Designing a minibinder against an EthD domain-containing protein

The starting design was a helical minibinder of 71 residues: SEDALERRIKAEIERLVRGGMSFRAAAFRQLIVLLAYLFDGSDPGLSPEERRRLERLLDRLIEWMRRRRRR

Its target was an EthD domain-containing protein from Sphingomonadales, or possibly one domain of it: MQIKVIYCLTRKEGISRDSFQTYWRGRHAGLVKERAEAIGMVRYVQSHSYDTAMNGAMAAARGGLDGYDGVMEGWWDSEEQAMAALTSPEGQKAMADLLDDEGEFIDFARSPIFMTHEHVIC

Here is the predicted structure of the unmutated complex.
Amino acid sequence: MQIKVIYCLTRKEGISRDSFQTYWRGRHAGLVKERAEAIGMVRYVQSHSYDTAMNGAMAAARGGLDGYDGVMEGWWDSEEQAMAALTSPEGQKAMADLLDDEGEFIDFARSPIFMTHEHVIC
Amino acid sequence: SEDALERRIKAEIERLVRGGMSFRAAAFRQLIVLLAYLFDGSDPGLSPEERRRLERLLDRLIEWMRRRRRR
Repeated sequence: MQIKVIYCLTRKEGISRDSFQTYWRGRHAGLVKERAEAIGMVRYVQSHSYDTAMNGAMAAARGGLDGYDGVMEGWWDSEEQAMAALTSPEGQKAMADLLDDEGEFIDFARSPIFMTHEHVIC
Repeated sequence: SEDALERRIKAEIERLVRGGMSFRAAAFRQLIVLLAYLFDGSDPGLSPEERRRLERLLDRLIEWMRRRRRR
């Protein structure tokens, strides 16, 4: 069964959203492109948050929190395929490289990451 | 025993860190290996007792990492 990781990103203190998003789409995305095969990830998408009055309205209507600076989505063909890639020597090296680079721009403590099963409704 | 395996996992994390790997990466590597044992489809599977022991170990390691990740 296909699995998708969702990573809701909060930027580190001391950097602007623009700087965070530039690093993410530039250097980090380049590293992902180099390492994706090794971790077995078959699709990778970045959704970059932007400023719009709609954000405040949607949150206020729900009594909700401020949103994230972006959302990353990554796909594997199955949990078995993901585990095989992630336990390989190449996959483990790639995971370490990617995780270390995340530490350059992501506030880990405020950035939830979790696995999902995708259900297309419409 | 669970304590012996836990000590080995923590020692391996420390060894990897001494070799230059970040604590975060080293710890995650060990969690992935443990998760692979829980999901291994090539073995007949773990007994229910063995599975519970490994699940408890996984939970303890996650909690230990949470206490240390402030670096």

All structures and binding effects described here were computed, and none was measured.

The binder laid its second helix against a mostly helical surface of the target. In the middle, binder Phe28 rested on target Met95 and Leu99, Ile32 on Leu86 and Met95, and Ala25 on Ala96, while Arg29 lay against Gln92 and hydrogen-bonded to it. At one end, the binder's loop residue Ser22 hydrogen-bonded to target Asp100, and Arg24 leaned on target Leu99 and Phe108. At the other, binder Phe39 met target Glu79.

Each variant was made from the template, meaning the best design so far. All mutations were in the binder.

1. Ala25 to Pro and Phe28 to Tyr, both in the second helix, gave a poorer predicted binder. The original residues covered target Ala96, Met95 and Leu99, whereas the variant could not be placed reliably. Proline may have disturbed the helix, or the tyrosine hydroxyl may have suited the nonpolar patch badly.

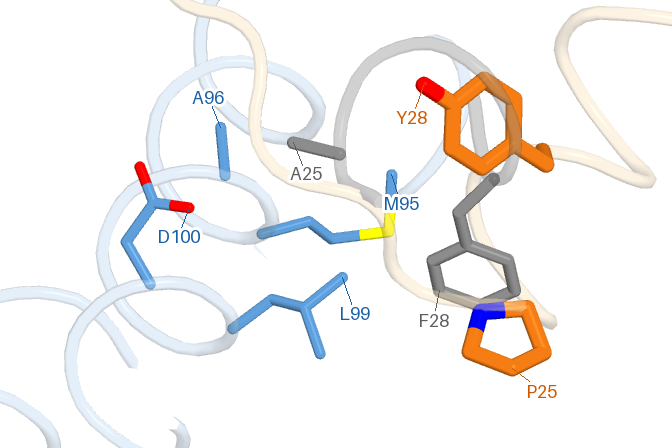
Ala25 to Pro and Phe28 to Tyr, laid onto the template's pose, with old side chains gray, new ones orange, and target Met95, Ala96, Leu99 and Asp100 blue. Throughout, dashed lines are the polar contacts of just the one model drawn; the description keeps to bonds found in a majority of the models.

2. Ile32 to Asn with Leu35 to Phe was predicted to weaken binding. Ile32 had sat against target Leu86 and Met95, while Leu35, a turn further along, only grazed Met83. No dependable binding arrangement emerged. A polar amide facing hydrophobic side chains was a plausible cause, although the larger ring could also have contributed.

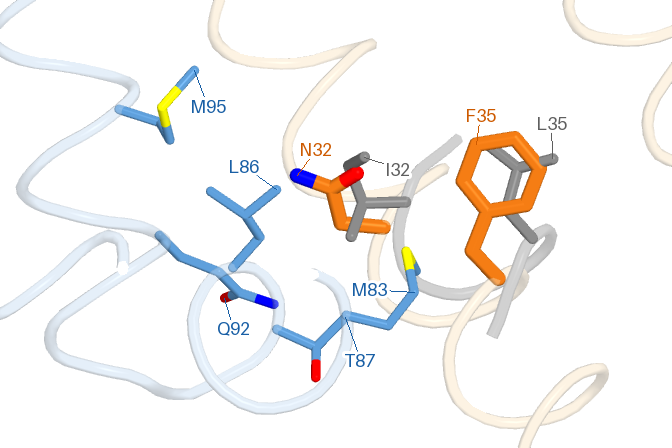
Ile32 to Asn and Leu35 to Phe, with target Met83, Leu86 and Met95.

3. Ser22 to Asp and Arg24 to Phe made a poorer predicted binder. Ser22 had hydrogen-bonded to target Asp100, and Arg24 had contacted Leu99 and Phe108. The variant's position was uncertain, but adding a negative charge near Asp100 while removing a positive one may have been unfavorable.

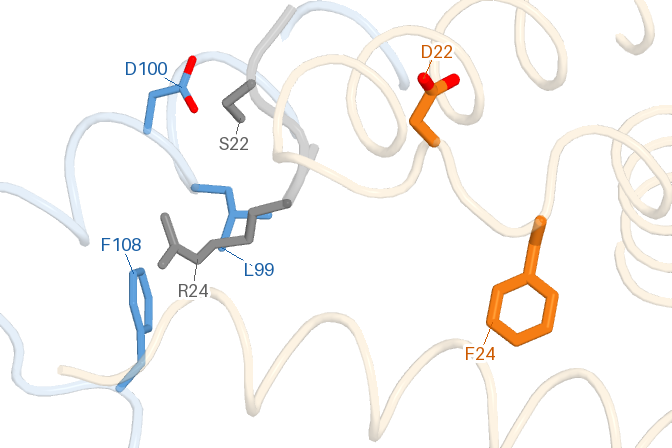
Ser22 to Asp and Arg24 to Phe, laid onto the template's pose beside target Leu99, Asp100 and Phe108.

4. Changing Phe28 to Met and Ala36 to Leu weakened predicted binding. Phe28 had offered a broad, rigid face to target Met95 and Leu99, whereas Ala36, two turns along, scarcely reached Met83 and Thr87. The variant had no trustworthy placement, and neither mutation could be blamed from this comparison alone.

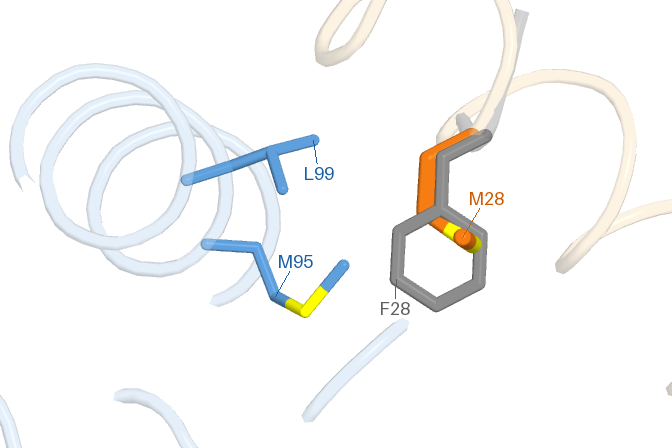
Phe28 to Met beside target Met95 and Leu99.

5. Ile32 to Gln, on its own, was predicted to weaken binding. Isoleucine had fitted against target Leu86 and Met95, and with glutamine the complex could no longer be modelled with confidence. This single mutation suggested that the site preferred a compact hydrophobic side chain to a longer polar one.

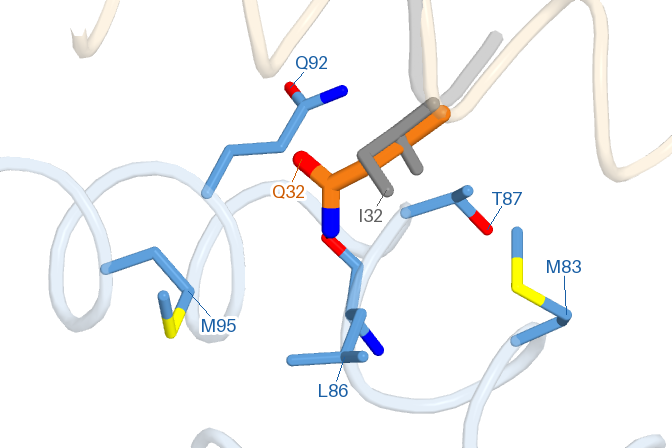
Ile32 to Gln among target Met83, Leu86, Thr87, Gln92 and Met95.

6. With Ser22 to Thr and Leu35 to Arg, the design was a poorer predicted binder. Its new contacts could not be established. Threonine kept a hydroxyl, but its branch may have disturbed the hydrogen bond to target Asp100. Alternatively, arginine may have been unwelcome where leucine had brushed target Met83.

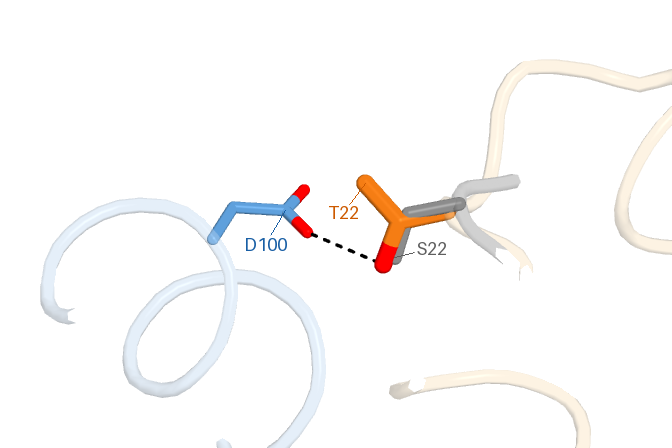
Ser22 to Thr next to target Asp100.

7. Phe39 to Trp left predicted binding about the same, and the template was retained. At the far end of the second helix, the larger ring kept the contact with target Glu79 and also reached Glu80. Extra aromatic surface apparently offered little against these acidic residues.

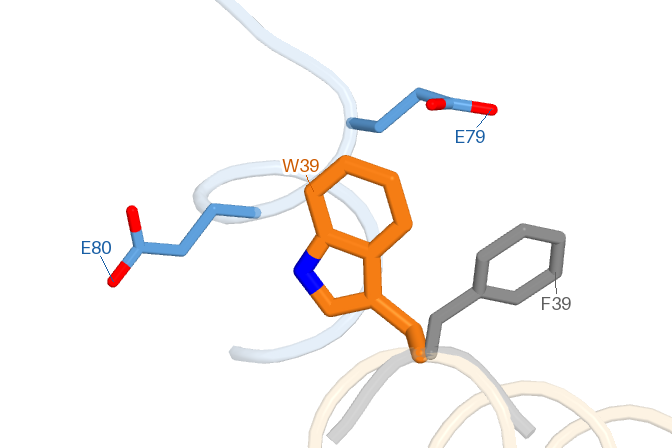
Phe39 to Trp with target Glu79 and Glu80.

8. Arg24 to Gln together with Ala36 to Asn made little difference to predicted binding and was not kept. Gln24 still touched target Leu99 but lost Phe108, while Asn36 settled against Met83 and Thr87, which alanine had hardly reached. The loss and gain may have cancelled, or both may have been minor.

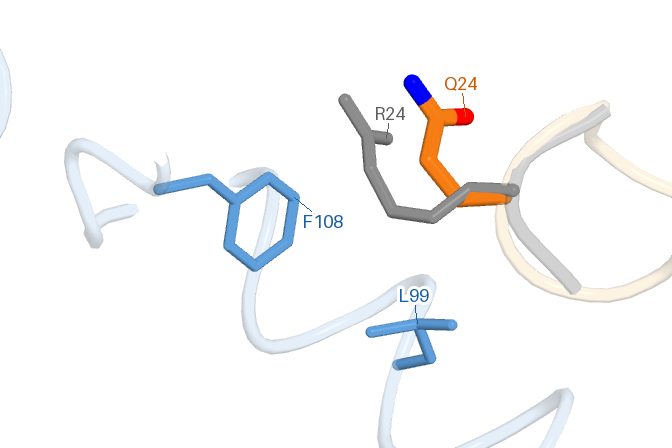
Arg24 to Gln near target Leu99 and Phe108.

9. Val33 to Arg and Ala36 to Leu gave a comparable predicted binder, so the template stood. In the second helix, Val33 had skimmed target Gln92, and arginine only skimmed Gln92 and Thr87. Leu36 made fuller contact with target Met83 and Thr87. Its tolerance here hinted that losing Phe28 had been the problem in variant 4.

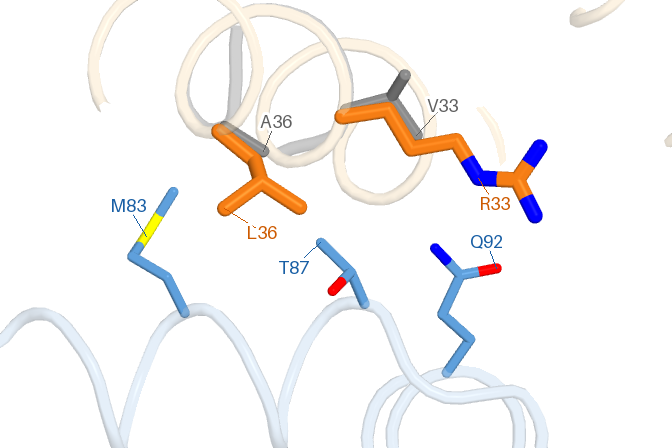
Val33 to Arg and Ala36 to Leu, with target Met83, Thr87 and Gln92.

10. After Ala25 to Val and Phe39 to Lys, predicted binding was essentially unchanged, and neither was adopted. Val25 reached target Leu99 as well as Ala96, Lys39 added a salt bridge to the existing Glu79 contact, and binder Arg29 picked up Met95. Salt bridges at an interface edge compete with water, which may have limited the benefit.

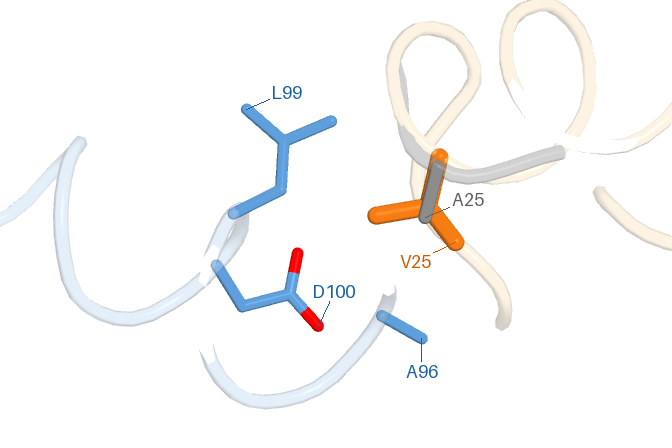
Ala25 to Val beside target Ala96, Leu99 and Asp100.

11. Leu57 to Val produced a better predicted binder, which became the template. This position lay in the third helix, and neither residue made lasting contact with the target, so its contacts did not explain the gain. The smaller side chain might have altered how the binder's own helices fitted together.

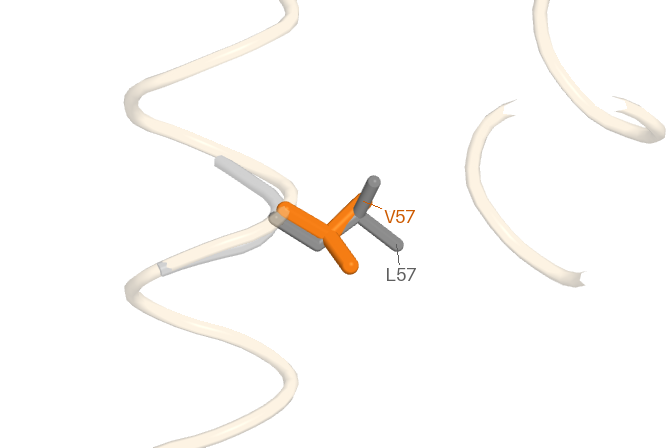
Leu57 to Val, with no target residue close enough to be drawn.

12. Arg24 to Ile with Phe39 to Arg was predicted to leave binding much as it was, and the template remained. Ile24 preserved the contacts with target Leu99 and Phe108. Phe39 in this template touched target Glu79, Glu80 and Met83, whereas arginine kept only Glu79 and formed a salt bridge with it. Charge pairing may have compensated for the lost packing.

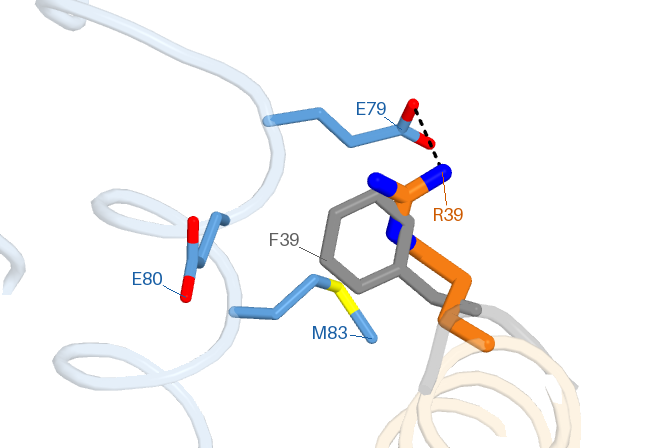
Phe39 to Arg near target Glu79, Glu80 and Met83.

13. Ala36 to Pro and Phe39 to Ile were predicted to weaken binding. Pro36 made firmer contact with target Met83, and Ile39 held Glu79 and Met83 but lost Glu80. Elsewhere, binder Ile32 gained target Thr87 and Arg24 lost Leu99. Proline lacks the backbone hydrogen that helices use for bonding, so these scattered shifts may have reflected a distorted helix.

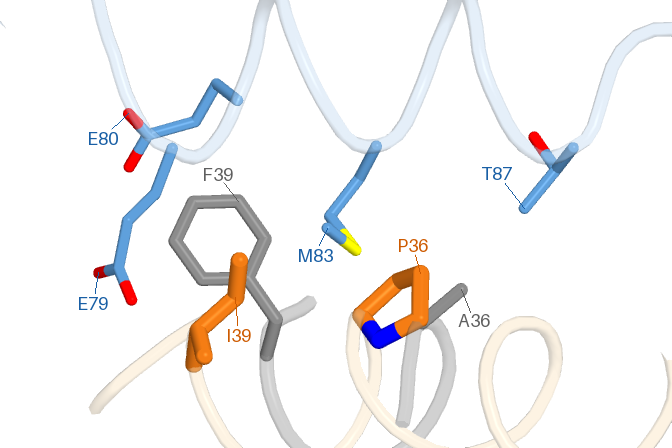
Ala36 to Pro and Phe39 to Ile, with target Glu79, Glu80, Met83 and Thr87.

14. Arg24 to Ile alone had no appreciable effect on predicted binding and was set aside. Isoleucine touched target Leu99 and Phe108 as arginine had, while contact with target Met83 passed from binder Phe39 to Ala36. Position 24 therefore seemed to supply nonpolar surface, with little need for a charge.

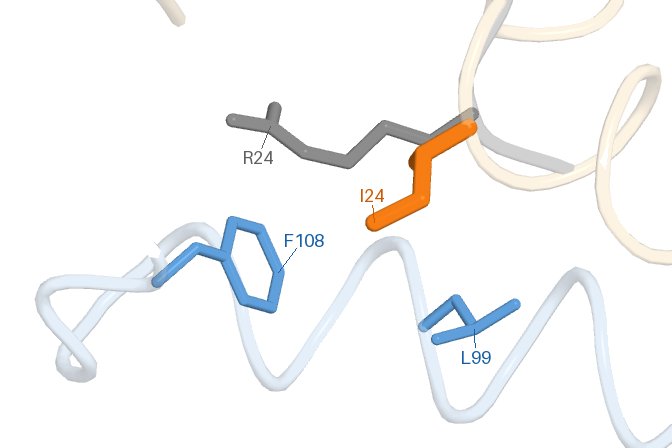
Arg24 to Ile beside target Leu99 and Phe108.

15. Combining Ala25 to His with Ile32 to Leu yielded a poorer predicted binder. No reliable complex was obtained. Histidine may have been too large for the space against target Ala96, where valine had fitted. Leucine, although hydrophobic, branches differently from isoleucine and may have matched target Leu86 and Met95 less well.

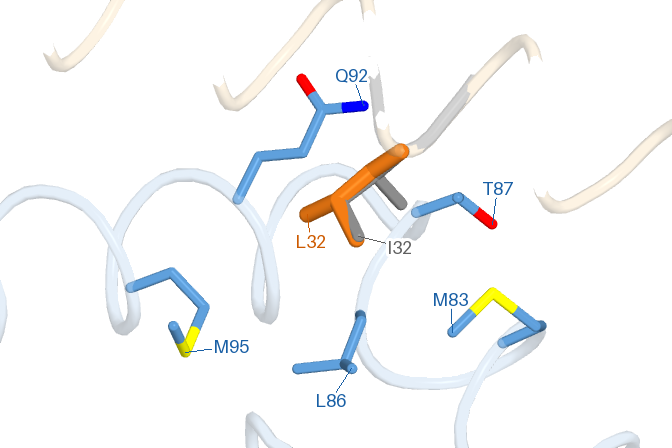
Ile32 to Leu, with target residues including Leu86 and Met95.

16. Ser22 to Arg plus Ile32 to Phe was predicted to weaken binding greatly. The pair removed the hydroxyl that had bonded to target Asp100 and put a bulky ring where isoleucine had met Leu86 and Met95. Crowding was plausible at either site, but the variant's placement was too uncertain to tell.

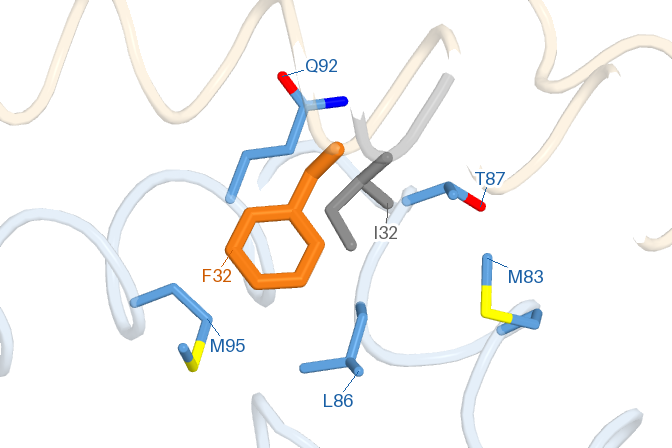
Ile32 to Phe among target Met83, Leu86, Thr87, Gln92 and Met95.

17. Arg29 to Asn and Leu35 to Ala gave a far better predicted binder, and both were carried forward. In the template, Arg29 had merely rested against target Gln92. Asn29 kept that contact and hydrogen-bonded to the backbone of Gln92, while its own backbone also bonded to that residue. Neither Leu35 nor Ala35 touched the target steadily. Nearby, binder Val33 gained target Thr87 and Ala36 gained Met83, while Ile32 lost Leu86. The short amide may have seated the helix more precisely, although its effect was not separated from that of trimming position 35.

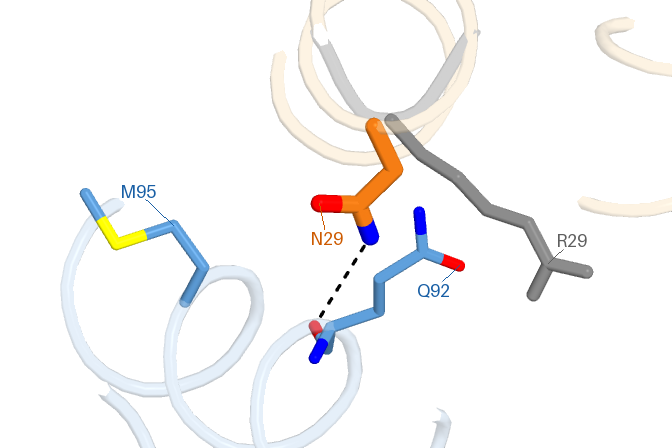
Arg29 to Asn beside target Gln92 and Met95.

18. Val33 to Asn with Arg69 to Leu was predicted to strengthen binding, and this variant became the template. Position 33 exchanged packing against target Thr87 for a hydrogen bond to Gln92, a turn along from Asn29. Binder Ile32 regained target Leu86 and gave up Met83. Position 69, in the third helix, had no persistent target contact before or after, so the new hydrogen bond was the more evident explanation, though an unproven one.

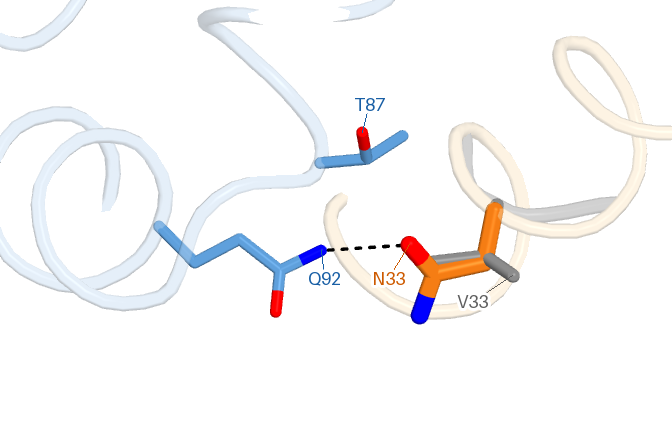
Val33 to Asn with target Thr87 and Gln92.

19. Asn29 to Asp and Asn33 to Ile made a far poorer predicted binder, and the template was kept. Both positions lost their hydrogen bonds to target Gln92: Asp29 simply lay against it, and Ile33 only brushed it and Thr87. Binder Ile32 shifted from target Leu86 to Met83. Neither new side chain normally donates a hydrogen bond, which supported the inference that amide pairing around Gln92 mattered.

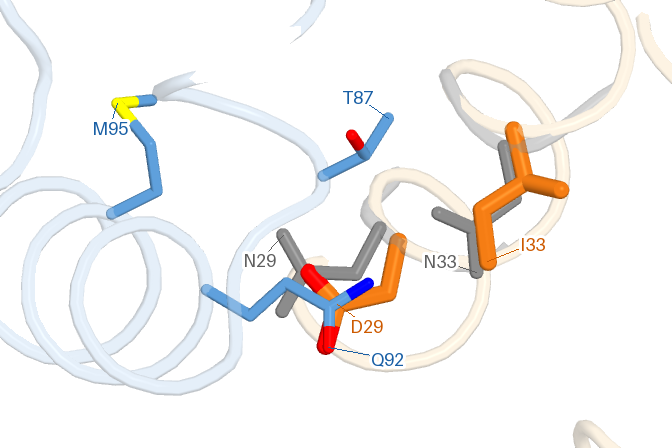
Asn29 to Asp and Asn33 to Ile, with target Thr87, Gln92 and Met95.

The best design overall was variant 18: SEDALERRIKAEIERLVRGGMSFRAAAFNQLINLAAYLFDGSDPGLSPEERRRLERVLDRLIEWMRRRLRR

It carried Arg29 to Asn, Val33 to Asn, Leu35 to Ala, Leu57 to Val and Arg69 to Leu. It was a far better predicted binder than the starting design, and its interface was modelled with confidence.

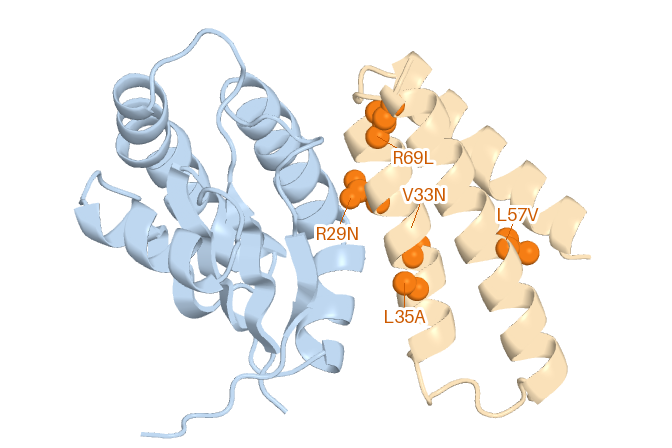
The final complex, with the target pale blue, the binder pale orange and the side chains that differ from the start as orange spheres.

Against this target, the predictions favored a helix that combined short amides with a closely fitted hydrophobic patch. Binder Asn29 and Asn33 hydrogen-bonded to target Gln92, although each arrived with a second mutation. Phe28 supplied an aromatic face for target Met95 and Leu99, and Ile32 a compact, branched side chain for Leu86. Every variant that replaced Phe28 or Ile32 was a poorer predicted binder. The same held for Ser22, the hydroxyl partner of target Asp100, though it was never changed alone.

The predictions were more permissive elsewhere on the binder. Position 25 accepted a small nonpolar residue against target Ala96, and positions 24, 36 and 39 tolerated varied side chains without clear gain. Away from the interface, valine was preferred to leucine at 57. The predictions favored avoiding proline in the binding helix, polar or bulky replacements at 32, and the loss of the amides facing target Gln92.